# Reading a minibinder's interface with a bacterial lipocalin

The starting design is a 65-residue minibinder with three helices and a loop that runs along a strand of its target, a bacterial lipocalin family protein. Every structure here, and every gain, loss or tie, is a computational estimate and has not been measured.

Target: MFSKLTAGFLSFATVFVGANLVHGKNAVDELETVDSVDLDRYLGKWYEIARLNEAEQDNCTATTAEYSRNGDGSVKVLNSCRLFNPERGFLKTVTGKAVPADATNSKLLVEFRAGGPQGNYWIIELDADYQWAVVGEPSRSAFFVLSRSRTMDEALLGDILQRATSKHGYDLSNLIRTRHPAH

Starting binder: MKKLKFKSRKEMLDFMKEFLKNYATPEGEIEMDDEDLEYFYEKPDTKLQEWQKDFYKYYEKEKKK

The binder's helices gather around the target's L83, F84 and F90. In the loop, binder E29 and E31 pair through their backbones with target T93 and L91, while binder E27 and D36 form salt bridges with target R113 and R88. Each mutant is built on the running best and compared with it, and swaps always refer to binder residues.

## Helix 1 and the loop beside it

The first mutant combines L20->W, E27->K and F40->V. L20 and F40 both rest on target F84 and F90, and E27 touches target F112 and pairs with R113. The modelled interaction gets weaker, and no reliable pose emerges. A lysine facing an arginine and a reshaped hydrophobic cluster are both plausible causes.

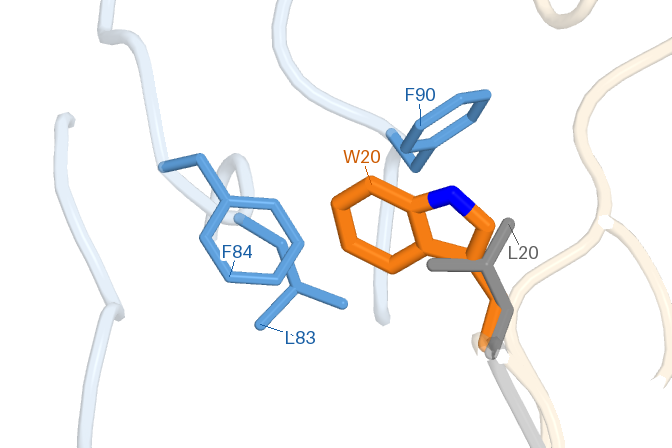
L20->W is overlaid on the earlier pose near target L83, F84 and F90, with the old side chain gray, the new one orange and target residues blue. The close-ups each come from a single predicted structure, whose polar contacts are dashed; some don't hold up in repeat predictions, and the text doesn't count them.

Next come E27->L, at that same salt bridge, and E31->Y, where the glutamate lies against target L91. Predicted strength is about the same, so the start stays. L27 packs against target E56, F112 and R113, and Y31 keeps the backbone bond while also reaching target T93. The pose shifts: binder T25 and G28 gain hydrogen bonds, and Y23 loses its hold on target L83 and K92. These gains may offset the lost contacts, including the salt bridge.

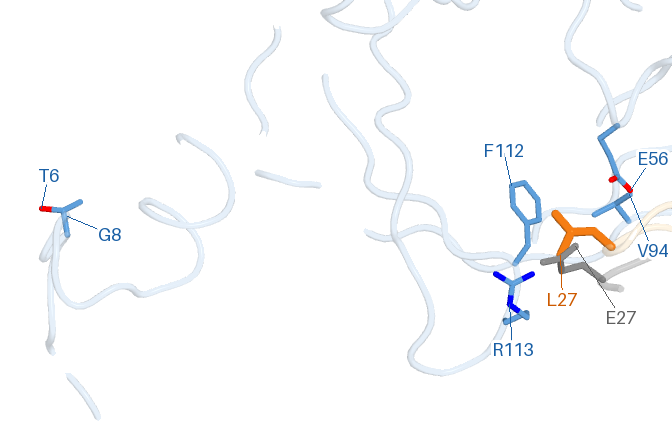
E27->L is shown with target E56, F112 and R113.

Y23->Q and T25->S replace a tyrosine lying on target N59, L83 and F84 and a threonine touching target E56. The modelled interaction holds roughly steady, and neither swap is kept. Q23 hydrogen-bonds to target N59 and retains the backbone bond to target K92, while S25 only grazes target V94. A polar contact seems able to make up for ring packing here.

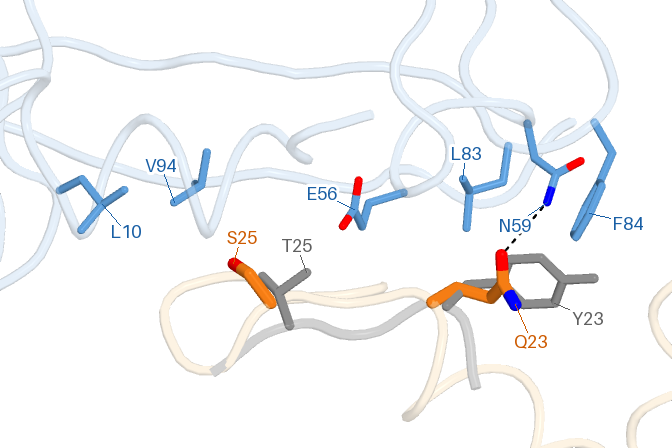
Y23->Q and T25->S appear among target E56, N59, L83, F84 and V94.

Y23->F removes just the hydroxyl from that tyrosine, and G28->E adds a side chain where glycine skims target T93 and V94. The modelled interaction gets much stronger, making this the running best. In a shifted pose, F23 keeps target L83, F84 and the backbone bond, though binder F40 leaves target F84. E28 lies against target K92 and V94 and forms a salt bridge with the lysine. That charge pair is an appealing explanation, but neither swap is tested alone.

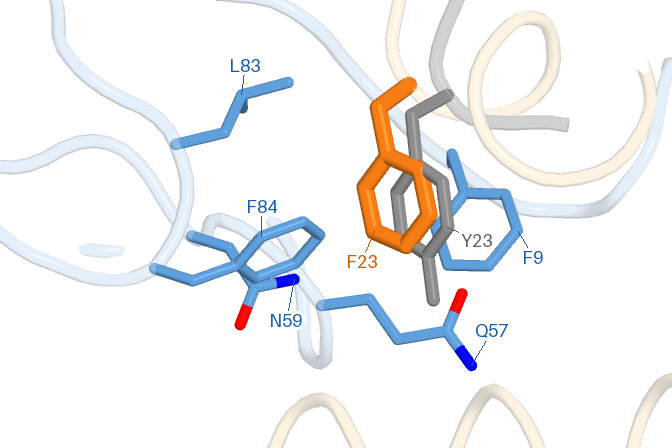
Y23->F is shown beside target Q57, N59, L83 and F84.

With F23 and E28 in place, L20->W and F23->I alter both helix 1 residues that contact target F84. The result is a much weaker modelled interaction. W20 spreads over target L83, F84 and F90, but the binder moves, and I23 ends up at target L5 without its backbone bond to target K92. The bulky indole may displace its neighbour, or isoleucine may be a poor substitute for the flat ring.

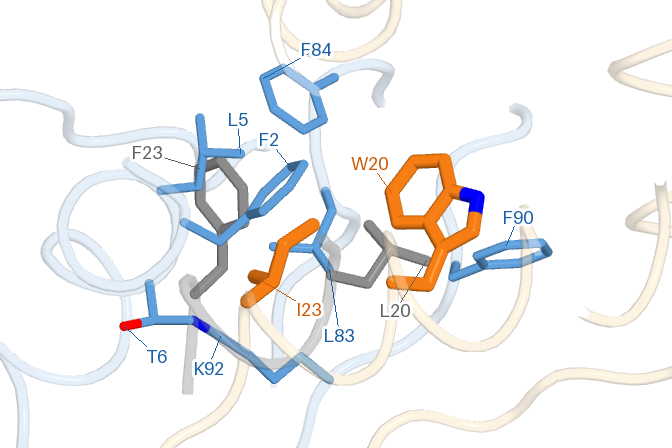
F23->I and L20->W are drawn with target L5, L83, F84, F90 and K92.

E27->D and E28->T change the glutamates paired with target R113 and K92, and Y39->F changes a ring resting on target R88. Here the modelled interaction weakens sharply. F39 still packs on the arginine and T28 still touches target K92 and V94, but both salt bridges are gone. Aspartate has the charge of glutamate yet probably lacks the reach.

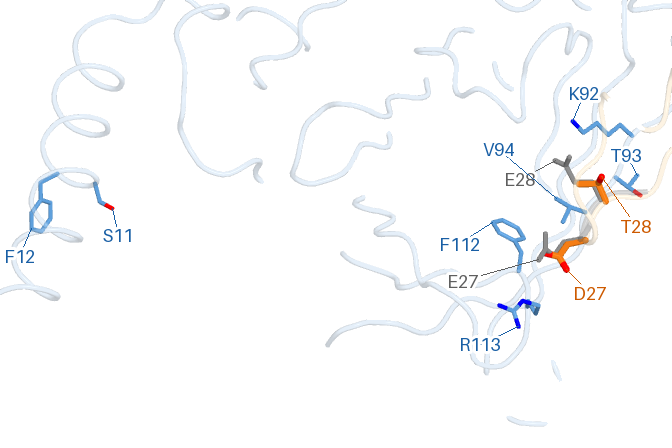
E28->T and E27->D sit near target K92, V94, F112 and R113.

Another mutant carries N22->S, E28->G and W51->E. N22 only brushes target A7, E28 pairs with target K92, and W51, in helix 3, rests on target F84. The modelled interaction comes out weaker. S22 makes no lasting contact, and G28 and E51 hardly reach the target. This fits a useful role for E28, although the missing tryptophan could matter as much.

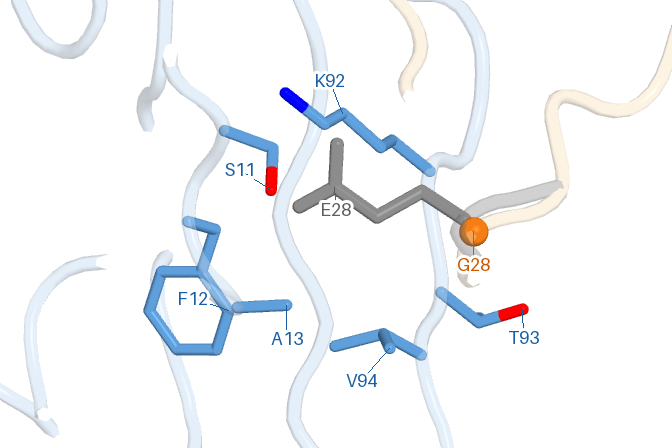
E28->G is shown with target K92, T93 and V94.

N22->V revisits that marginal position, while F23->W enlarges the ring on target L83 and F84. Predicted binding weakens. V22 finds no stable partner, and W23 adds target F90 but loses the backbone bond to target K92. As the pose shifts, binder L20, I30 and L37 each give up a hydrophobic contact, while I30 and M32 gain others. The larger ring seems to rearrange the packing without improving it.

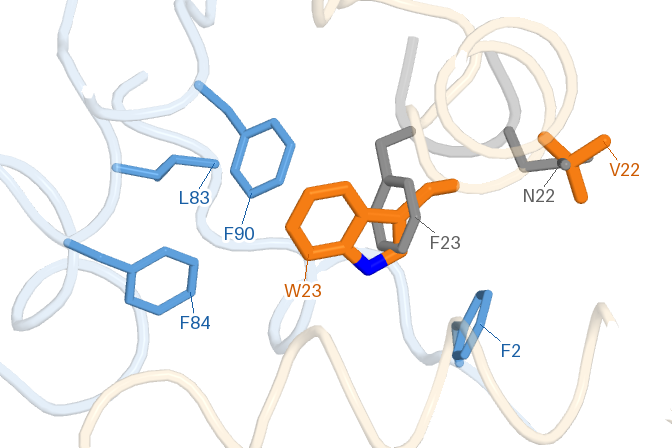
F23->W and N22->V are shown near target F2, L83, F84 and F90, with the old binder overlaid on the new pose.

A24->Y replaces an alanine just in reach of target K92, and E27->V replaces the partner of target R113. The modelled interaction gets far weaker, with no dependable pose. Tyrosine may be too large for the spot, and valine cannot form the salt bridge, although the earlier leucine mutant managed without it.

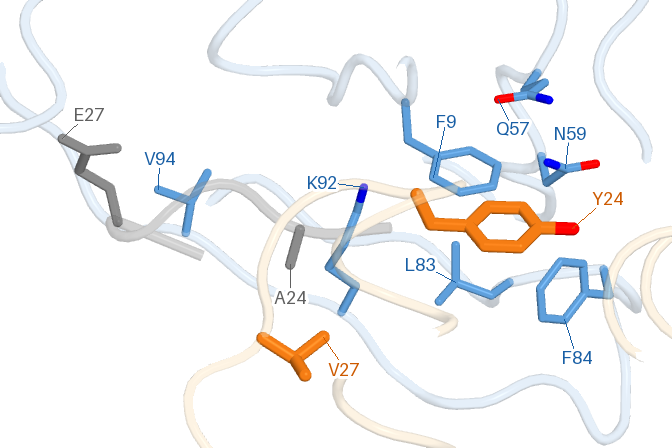
A24->Y and E27->V are overlaid on the earlier pose near target L83, F84, K92 and V94.

## The aromatic patch and the paired strand

L20->M changes the leucine on target F84 and F90, and D36->N changes an aspartate that now only skirts target R88 and F90. There is little change in the modelled interaction, and the running best stands. M20 keeps both phenylalanines, N36 settles against target F90, and binder D54 gains a hydrogen bond to target Q57. A flexible hydrophobe of similar size apparently does leucine's job.

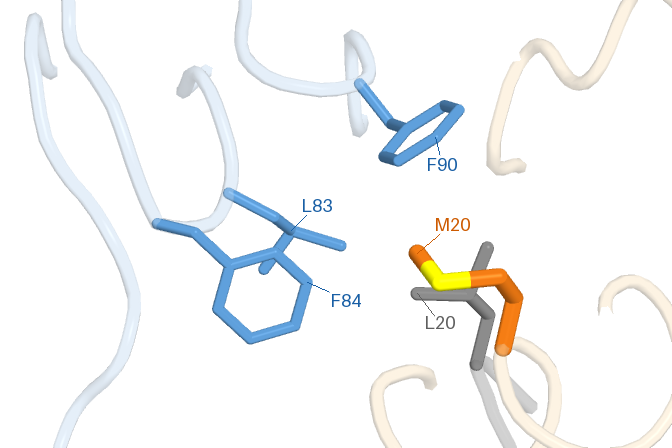
L20->M is drawn against target L83, F84 and F90.

E27->I again replaces the glutamate at target R113, and I30->V shortens a side chain lying against target L83 and K92. A large drop in modelled strength follows, and the pose becomes uncertain. Losing the charge pair and some packing together may leave the loop poorly anchored.

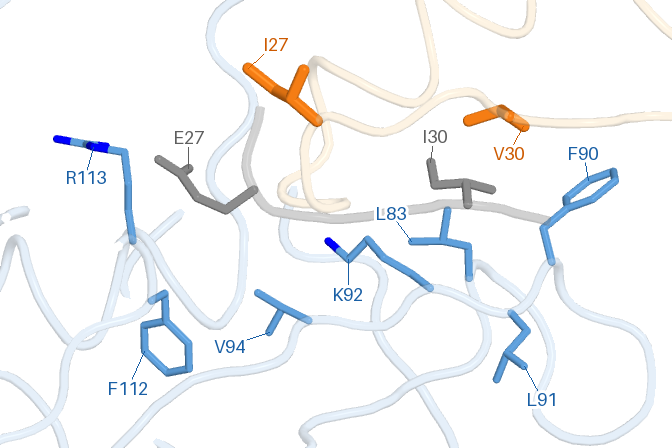
E27->I and I30->V are overlaid on the earlier pose beside target L83, K92, F112 and R113.

I30->M, E31->S and D36->N change the residues facing target L83 and K92, target L91, and target R88 and F90, respectively. Once again the modelled interaction is far weaker, without a trustworthy pose. N36 was tolerated alongside M20, so suspicion falls on the loop swaps. Serine in principle keeps the backbone bond but offers less to pack against target L91.

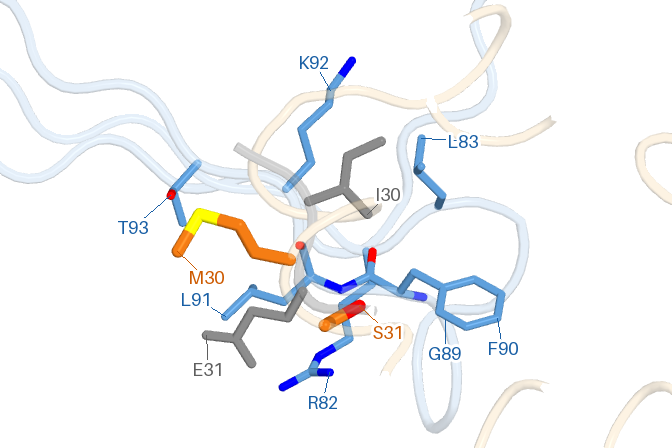
E31->S and I30->M are superimposed on the earlier pose along target L83, F90, L91 and K92.

E28->P and I30->R replace the residues flanking target K92. The modelled interaction weakens greatly and no pose is well supported. Proline removes the salt bridge and constrains the backbone, while arginine would bring positive charge next to that lysine. Either could disrupt the pairing.

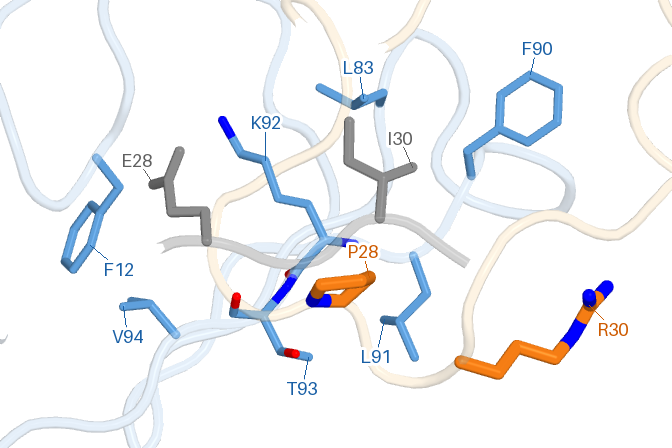
I30->R and E28->P are overlaid on the earlier pose near target L83, K92 and V94.

E28->F and I30->F put rings at those same positions, and W51->F shrinks the ring on target F84. Predicted binding is much weaker, again with no convincing pose. The rings may crowd the strand while forfeiting the charge pair, but the contribution of F51 is unknown.

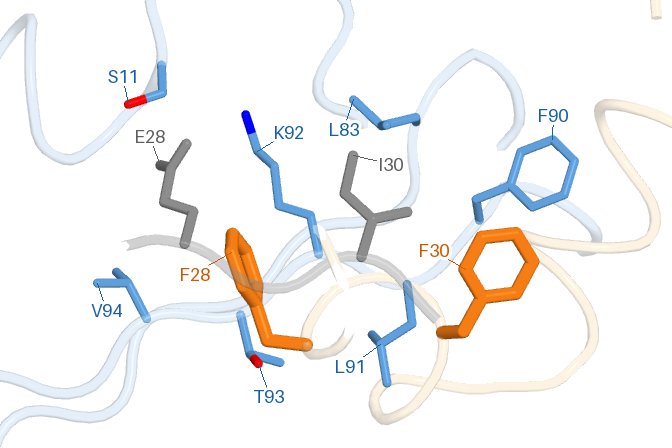
E28->F and I30->F are superimposed on the earlier pose by target L83, K92, T93 and V94.

## The periphery and helix 3

P26->E, E42->N and Q52->T alter residues in the loop, helix 2 and helix 3 that have no consistent contact with the target. The modelled interaction gets stronger, and all three join the running best. The new side chains make no lasting contacts either, but binder F19 and N22 now pack against target F2, and I30 against target F90. The effect is presumably indirect, and the contacts do not reveal which swap is responsible.

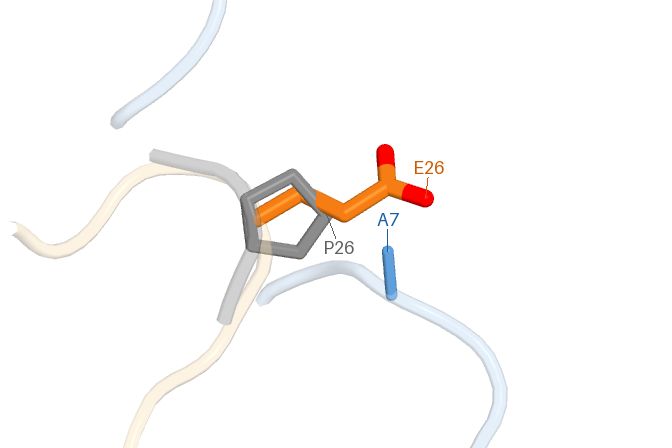
P26->E is shown near target A7.

On this background, F23->Q replaces a ring touching target Q57, L83 and F84, and W51->E replaces one now touching target M1, F2, N59 and F84. The modelled interaction gets weaker. Both new residues hydrogen-bond to target N59, and Q23 keeps target L83 and the backbone bond, but neither covers target F84. Glutamine was tolerated in place of tyrosine earlier, so losing both rings at once may be the problem.

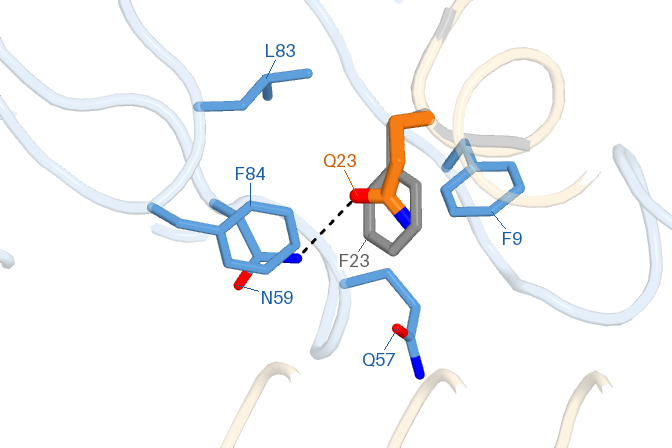
F23->Q appears with target Q57, N59, L83 and F84.

K47->E reverses a charge that has no regular target partner, and W51->E again removes the tryptophan from target F2, F84 and their neighbours. This time the modelled interaction is far weaker. Neither glutamate holds on to the target, the pose shifts, and binder F19, D36 and F40 lose contacts. Every E51 mutant fares worse, which suggests the tryptophan matters, though the charge reversal may add to this loss.

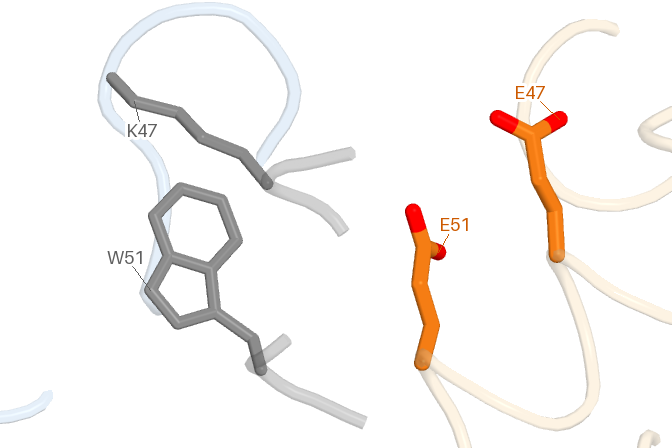
W51->E and K47->E are shown with the old binder overlaid on the new pose and no target residue close enough to draw.

## What this target wants from a binder

The overall best carries Y23->F, P26->E, G28->E, E42->N and Q52->T. Its modelled interaction is much stronger than the start's, and its interface is predicted with confidence.

Final binder: MKKLKFKSRKEMLDFMKEFLKNFATEEEEIEMDDEDLEYFYNKPDTKLQEWTKDFYKYYEKEKKK

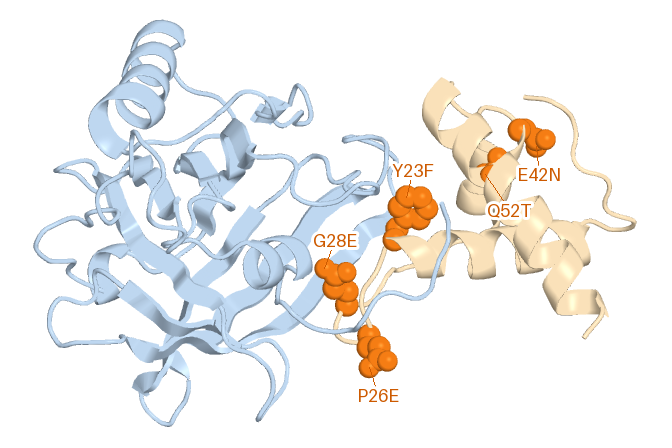
The final complex has the target in pale blue and the binder in pale orange, with side chains that differ from the start as orange spheres.

The predictions favor hydrophobic cover for target L83, F84 and F90. On the binder, that means leucine or methionine at 20, phenylalanine at 23 and isoleucine at 30, supported by L37 and F40. Tryptophan at 51 spans target F84 and F2, and binder F19 and F55 also meet the latter.

They also favor a loop whose positions 29 and 31 pair by backbone with target T93 and L91, with glutamates at 27 and 28 reaching target R113 and K92. Binder D36 pairs with target R88, though its charge looks less important.

The changes to avoid are tryptophan at 20 or 23, glutamate at 51, replacing I30 or E28, and short, branched-at-the-base or positive side chains at 27. All were tested in combination with other swaps, so these are patterns in the predictions, and the blame on any single residue remains an inference.